# Mutations in a minibinder against a PadR family regulator from Parvibaculum

The surface covered by the binder was made up of several helices and loops of the target, a PadR family transcriptional regulator from Parvibaculum. It took in part of a glycine-rich segment, a central patch of mixed aromatic and polar residues, and a helix near the C-terminus. The binder was a helical protein of 90 residues.

Target sequence: MRNRKMFGHAHRHRHGRGPGDGFEGFEEMGGGRGWGRRHRRRRGRIFEQGDLRFLILGLIAEKLRHGYEIIKAIEEETGGAYTPSPGVIYPTLTLLEEMGQIAATEGDGNRKQFAITAEGEAYLAENRSAAEAVKARMREVASEQADRPAPEIQRAIENLRNVLYMRGERGPIDRDEAKRIAETLDRAARDIENG

Starting binder sequence: MSEEIEEEIRELLRELKKYAEEVNRDDKEIVMDILEVIAVLLKYGEEISPEDFEGMKEHIESNQPYLFRRNPEAARLLEEAERIYYEAFG

Co-folded model of the target and the binder:
């Protein structure tokens, strides 16, 4: 019996932005502490709670997926603007399964994947307008990222920036260390060019 | 999930929370990611396939590899979570 509270609520009382900015649901689900907090801080909530259900259900309707594949698919389709956390995805998968809209498969034994059920397909069809609105918002978010590299590249660049920033906090970088850092970066550039 | 496994996971959470108090603000990000995985195992471990667990692990190890490498206690605790996962669910 599952009786744990899955998420705390992040209440924002201030109404400086209208209802059309309905990103509060994903923040309130507690997702994205490390997994997408950068975008959450800058943009607030990108999708409402109900939006995530349609998004996940639609992804599973396309093909069998396990939970990590869903996380990656959302990250890719939003151009890196949103990477849902396991703490958001797994409770949602559990809810969809309890509602009979997806079913876990046991085909290969150790590979738990999800397939959409007839009930899930009917739910998407009955709510086509809402499901299409979620897809449109995903495209809008991705379009805002259109000039940015793929999400994996954006993450790597941000990691590099963090590393350099933290090293600078420890004190001045002398010439020998600066040369080693530059050589590392030059090597990465060559690997990317040849790769 | 057995009560012994649940208690092992809860003990691991307590260790990571204590470690999170010891790391600087910039390093908390990787520790919080690991905490979230372990919390998900506690409640949803039976729903997590080996592929899902490996994906979450790879995400942590690859997303901020510098932070992960400089936090060896976090790495040890993630390896312990992996051991528990495969003993209990995998």
């Amino acid at each position: 019996m599952r009786n744990r509270k899955m998420f705390g609520h992040a209440h924002r009382h201030r109404h400086g932005r209208g209802p059309g900015d309905g990103f509060e649901g994903f923040e309130e689900m507690g997702g994205g502490r490390g997994w997408g907090r950068r975008h959450r801080r800058r943009r607030g909530r990108i999708f409402e709670q109900g939006d995530l259900r349609f998004l996940i259900l639609g992804l599973i309707a396309e093909k069998l997926r396990h939970g990590y594949e869903i996380i990656k698919a959302i990250e890719e389709e939003t151009g890196g603007a949103y990477t849902p956390s396991p703490g958001v995805i797994y409770p949602t998968l559990t809810l969809l399964e309890e509602m009979g809209q997806i079913a876990a498969t046991e085909g290969d034994g150790n590979r738990k994947q999800f397939a959409i059920t007839a009930e899930g397909e009917a739910y998407l069809a009955e709510n086509r307008s809402a499901a299409e609105a979620v897809k449109a918002r995903m495209r809008e978010v991705a379009s805002e990222q259109a000039d940015r590299p793929a999400p994996e590249i954006q993450r790597a660049i941000e990691n590099l920036r963090n590393v350099l920033y933290m090293r600078g906090e420890r004190g001045p970088i002398d010439r020998d260390e600066a040369k080693r850092i530059a050589e590392t970066l030059d090597r990465a550039a060559r690997d990317i060019e040849n790769g | 999930m057995s009560e012994e496994i649940e208690e092992e996971i809860r003990e691991l959470l307590r260790e990571l929370k204590k470690y999170a108090e010891e790391v600087n603000r910039d390093d908390k990000e990787i520790v919080m990611d690991i905490l979230e995985v372990i919390a998900v195992l506690l409640k949803y471990g039976e729903e997590i396939s080996p592929e899902d667990f490996e994906g979450m692990k790879e995400h942590i190890e690859s997303n901020q590899p510098y932070l992960f490498r400089r936090n060896p206690e976090a790495a040890r605790l993630l390896e312990e979570a992996e051991r528990i996962y495969y003993e209990a669910f995998g």

All structures and effects on binding were computed, with each outcome reflecting how a structure prediction model rated the interface, and none was measured. Each mutant was made from the best design up to that point, called the reference, and compared with it.

## E47→M

E47→M greatly increased predicted affinity. In the binder's second helix, the glutamate had formed a salt bridge with target K112 but also lay near the like charge of target E97. Methionine gave up the salt bridge and packed against target Y90, L93, T94 and F114. Relief of charge repulsion and burial of a flexible nonpolar side chain probably both contributed. This mutant became the reference.

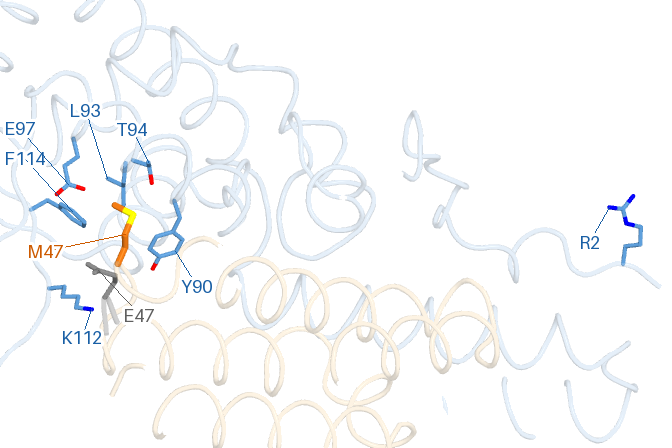
Binder E47→M, with the old side chain in gray, the new one in orange and target residues, including Y90, L93, T94, E97, K112 and F114, in blue. Throughout, dashed lines are the polar contacts of just the one model drawn; only those that persist from model to model count as bonds in the text.

## P65→R

P65→R left predicted affinity about the same. The proline, in the binder's fourth helix, had only grazed target R155 and N159. Arginine formed a backbone hydrogen bond to N159, while neighboring binder Y66 lost its own backbone bond to that residue. One bond seems simply to have replaced another, and the reference kept its proline.

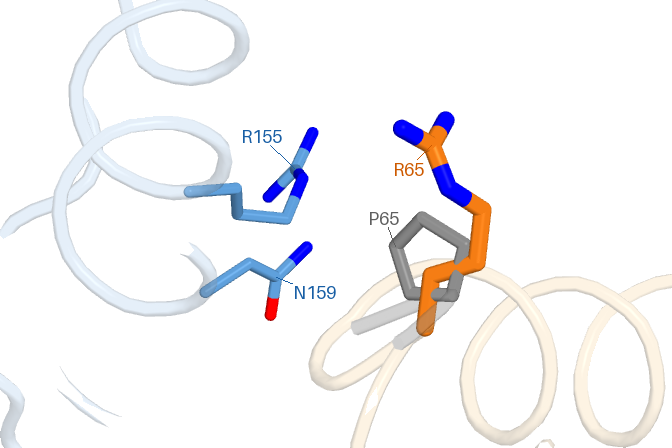
Binder P65→R with target R155 and N159.

## H59→I

The H59→I mutant underperformed the reference in silico. Histidine, in the binder's third helix, had rested against target W35, whereas isoleucine made only faint contact with target Y68 and I71. The binder shifted position, and its D52 lost a hydrogen bond and packing with target H66. A flat ring may suit the tryptophan better than a branched aliphatic group does. H59 was retained.

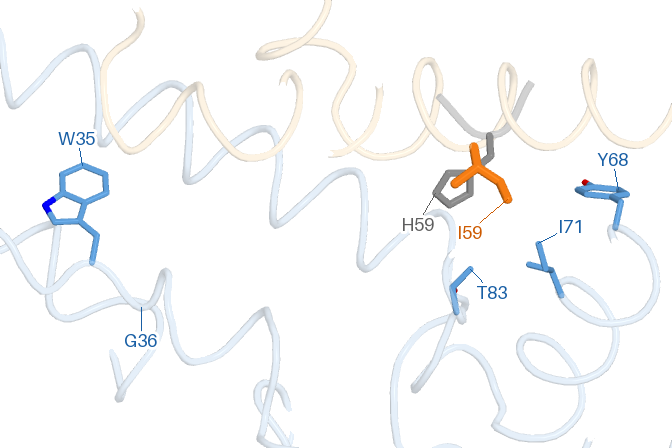
Binder H59→I with target W35, Y68, I71 and T83.

## M56→F

With M56→F, the binder was more likely to bind, by the model. Methionine in the third helix had packed against target W35, Y68 and P86. Phenylalanine kept these partners and also reached target Y90, suggesting that a broad ring filled this largely aromatic site more completely. The gain came despite the loss of a salt bridge between binder E51 and target R111. F56 joined M47 in the reference.

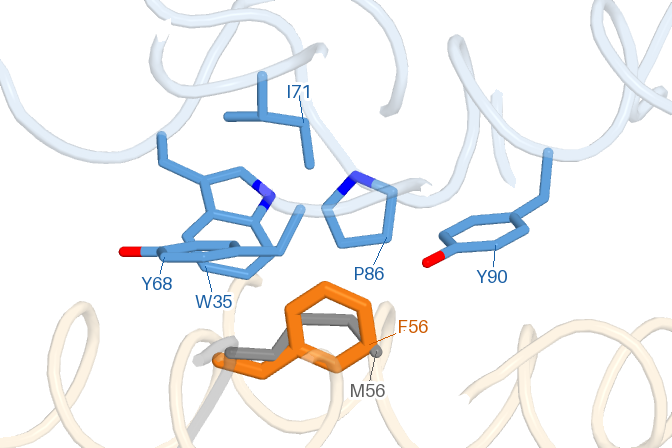
Binder M56→F with target W35, Y68, I71, P86 and Y90.

## M47→N

M47→N was inferior by the score. Asparagine formed a hydrogen bond to target E97 and still touched F114, but methionine's packing against target Y90, L93 and T94 disappeared and the binding pose moved. Since asparagine is also uncharged, the result suggested that methionine offered more than the removal of a negative charge, most likely its nonpolar reach. M47 stayed.

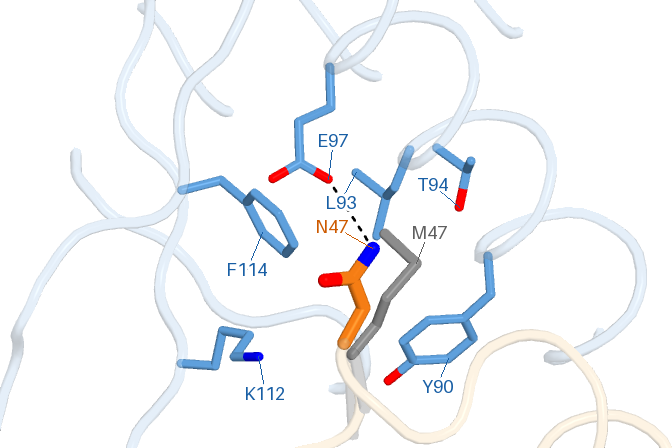
Binder M47→N with target Y90, L93, T94, E97, K112 and F114.

## E36→Y

Predicted affinity fell sharply with E36→Y. The glutamate, in the binder's second helix, had hydrogen-bonded to target S85 and the backbone of G87, while packing against target F26 and G87. Tyrosine preserved that packing and added target G30, but made neither hydrogen bond. Target S85 and G87 lie at the start of a helix, where exposed backbone amides often favor a carboxylate, and a bulky ring apparently could not stand in for one. The mutation was discarded.

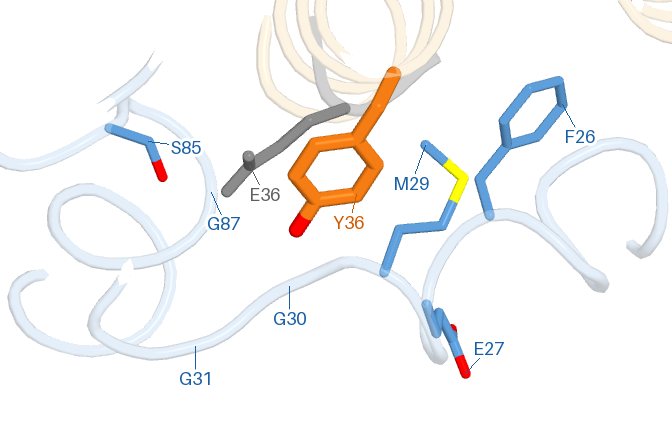
Binder E36→Y with target F26, G30, S85 and G87.

## A39→I

A39→I performed on a par with the reference in silico. Alanine in the second helix had no consistent partner on the target, and isoleucine reached target F7. That residue belongs to an N-terminal stretch whose sequence suggests flexibility, which may be why the added nonpolar contact counted for little. The reference was unchanged.

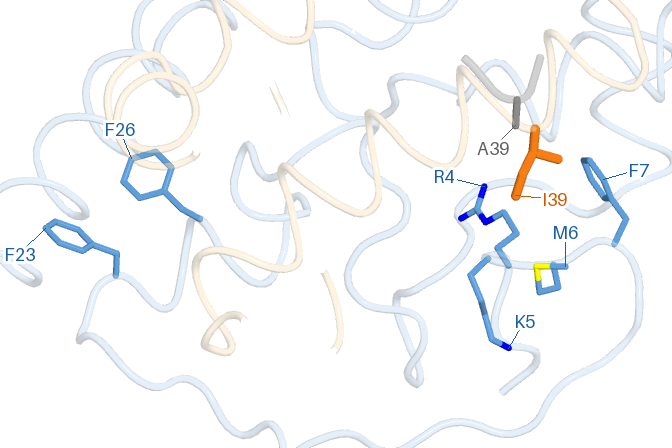
Binder A39→I with target M6, F7, F23 and F26.

## E36→V

E36→V made the binder far less likely to bind, by the model. The complex could not be modelled with confidence, so no contacts could be assigned to the valine. Its side chain cannot make the hydrogen bonds that glutamate formed with target S85 and G87, and its branching is somewhat unfavorable in a helix, though neither cause could be confirmed from so uncertain a structure. E36 remained in place.

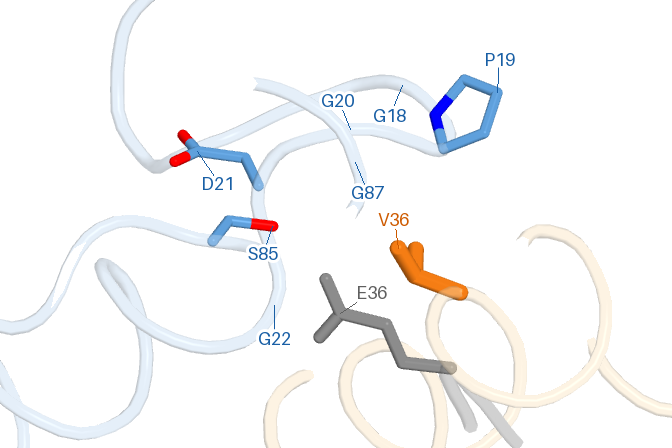
Binder E36→V with target residues G18 to G22, S85 and G87.

## E36→A

The E36→A mutant was markedly inferior by the score. Alanine kept no lasting contact with the target, the binder moved, and binder M47 lost its packing against target T94. Because alanine is small and favors helices, neither bulk nor branching could account for all the results at this position. The feature shared by tyrosine, valine and alanine was the missing carboxylate, which pointed to the bonds with target S85 and G87 as an anchor. The reference kept its glutamate.

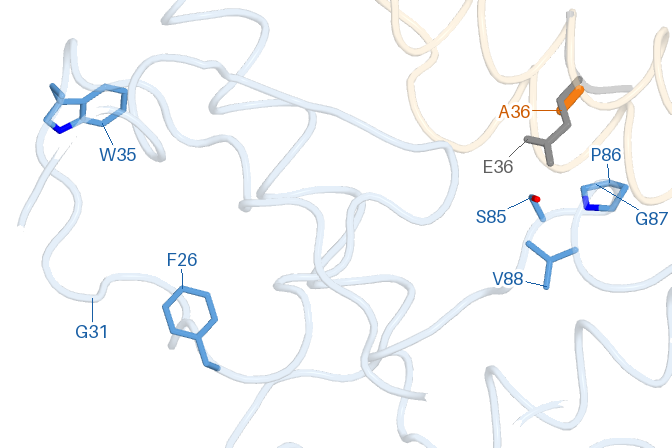
Binder E36→A with target F26, W35, S85, P86 and G87.

## E46→R

E46→R had no appreciable effect on predicted affinity. This position in the second helix exchanged a backbone hydrogen bond to target K112 for a salt bridge with target E97. Elsewhere, the salt bridge from binder E51 to target R111 returned and some packing was added, but binder M47 lost touch with target T94. The gains and losses may have offset each other, and the mutation was not carried forward.

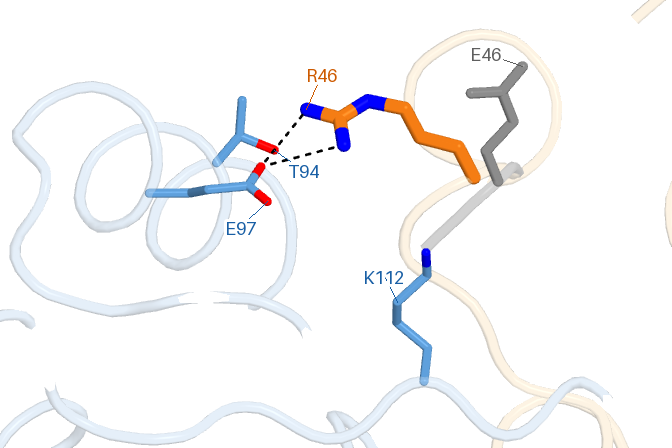
Binder E46→R with target T94, E97 and K112.

## D26→L

D26→L outperformed the reference in silico. Aspartate in the binder's second helix had packed only against target M166, whereas leucine lay against N162, Y165 and M166 on the same target helix. A nonpolar side chain plausibly suited the tyrosine and methionine better than a charge that is costly to bury. Binder N24 also came to touch M166, and binder E51 regained its salt bridge with target R111. The new reference carried L26, M47 and F56.

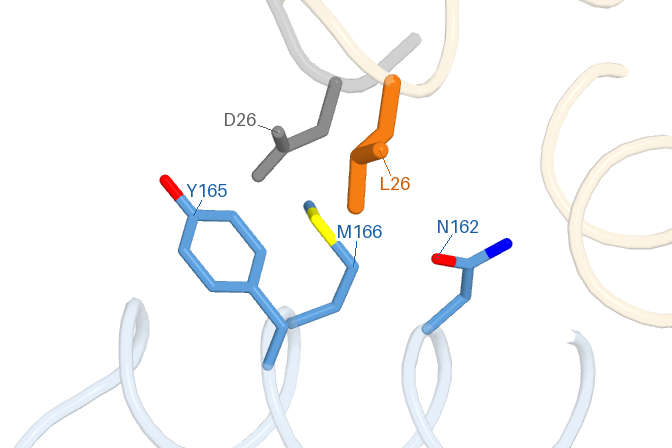
Binder D26→L with target N162, Y165 and M166.

## I48→L

By the model, I48→L was about as likely to bind as the reference. Both isomers packed against target Y90 from the loop between the binder's second and third helices. Added contacts from binder V40 to target Y90 and from binder E51 to target H66 brought no clear benefit. The site seemed to accept either shape, and I48 was kept.

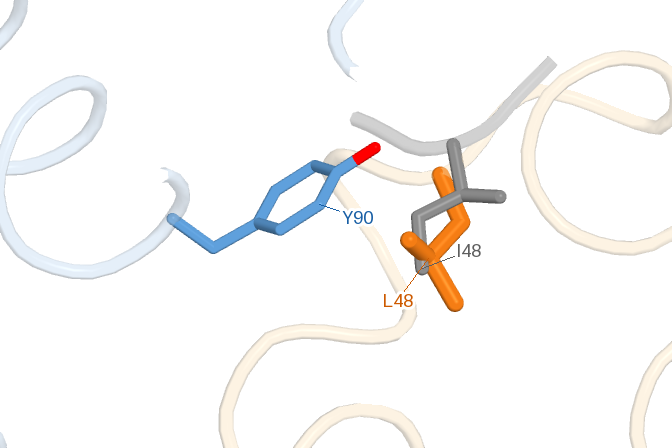
Binder I48→L with target Y90.

## F56→M

Predicted affinity decreased with F56→M, which restored the starting residue in a binder that now contained L26. Methionine still packed against target W35, Y68 and P86 but no longer reached Y90, and the pose changed. Binder V40 picked up contact with Y90, evidently without making up the difference. The preference for phenylalanine thus held with either residue at position 26, and F56 stayed in the reference.

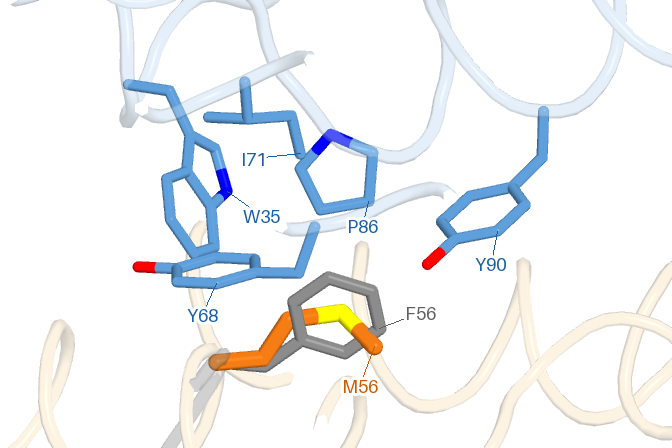
Binder F56→M with target W35, Y68, I71, P86 and Y90.

## N63→M

N63→M was neither superior nor inferior by the score. Asparagine in the third helix had merely brushed target G34 and R155. Methionine packed against target R38 and R155, and binder H59 gained contact with target Y68. Arginine side chains are often mobile and exposed to solvent, so packing on them may have buried little surface. The mutation was not adopted.

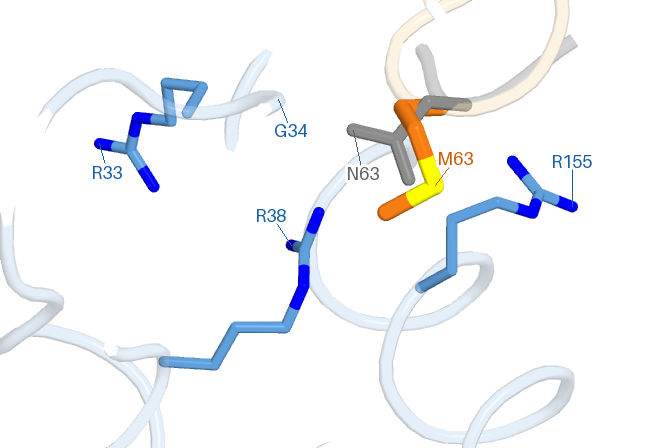
Binder N63→M with target R33, G34, R38 and R155.

## R70→H

R70→H badly underperformed in silico. Arginine in the binder's fourth helix had been in only marginal contact with target M166, and histidine had no stable partner. The binder shifted, losing the packing of its D33 on target W35 and of its Y66 on target N162, although its E29 gained a salt bridge with target R37. The arginine's own slight contact did not explain a loss of this size. R70 was retained.

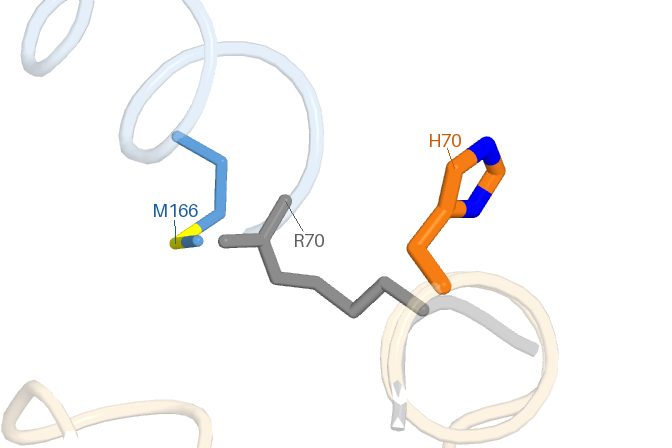
Binder R70→H with target M166.

## R70→Q

A steep drop in predicted affinity followed R70→Q. Glutamine likewise made no persistent contact with the target. Binder Y66 again lost its packing on target N162, and binder M32 parted from target M29. The result shared with histidine suggested an indirect role for arginine, perhaps in positioning the fourth helix, but the contacts did not establish one. The reference stood.

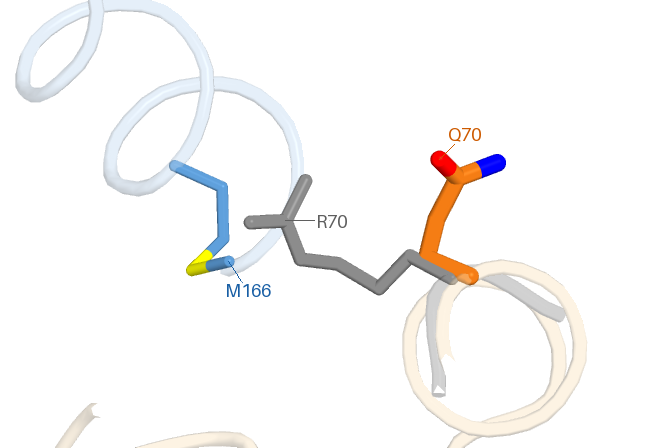
Binder R70→Q with target M166.

## The final design

The best design overall combined D26→L + E47→M + M56→F. It was far more likely to bind than the starting design, by the model, and its interface was predicted with confidence.

Final binder sequence: MSEEIEEEIRELLRELKKYAEEVNRLDKEIVMDILEVIAVLLKYGEMISPEDFEGFKEHIESNQPYLFRRNPEAARLLEEAERIYYEAFG

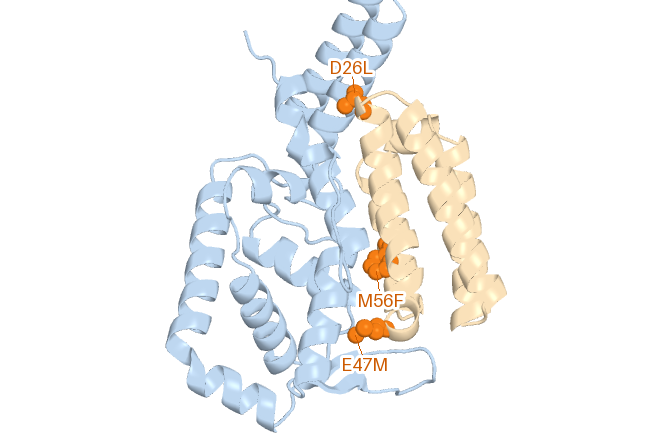
The whole final complex, with the target in pale blue, the binder in pale orange and the side chains that differ from the start as orange spheres.

## What the predictions favor on this target

The predictions favored nonpolar side chains at three sites. Binder position 47 did best with a long, uncharged methionine against target Y90, L93, T94 and F114. Position 56 preferred an aromatic ring spanning target W35, Y68, P86 and Y90, and position 26 preferred leucine to aspartate against target N162, Y165 and M166.

Polar residues mattered as well. The model strongly favored glutamate at binder position 36, hydrogen-bonded to target S85 and the G87 backbone, and arginine at position 70, for reasons that remained unclear. It also preferred histidine to isoleucine at position 59, beside target W35. Binder D52 bonded to target H66, G67, Y68 and Y90 in the final model, but was never mutated, so its importance was untested.

The substitutions tried at binder positions 39, 46, 48, 63 and 65 made little predicted difference, even when they added contacts. The computed results argued against acidic or short polar residues at position 47, a return to methionine at 56 or aspartate at 26, and above all against giving up E36 or R70.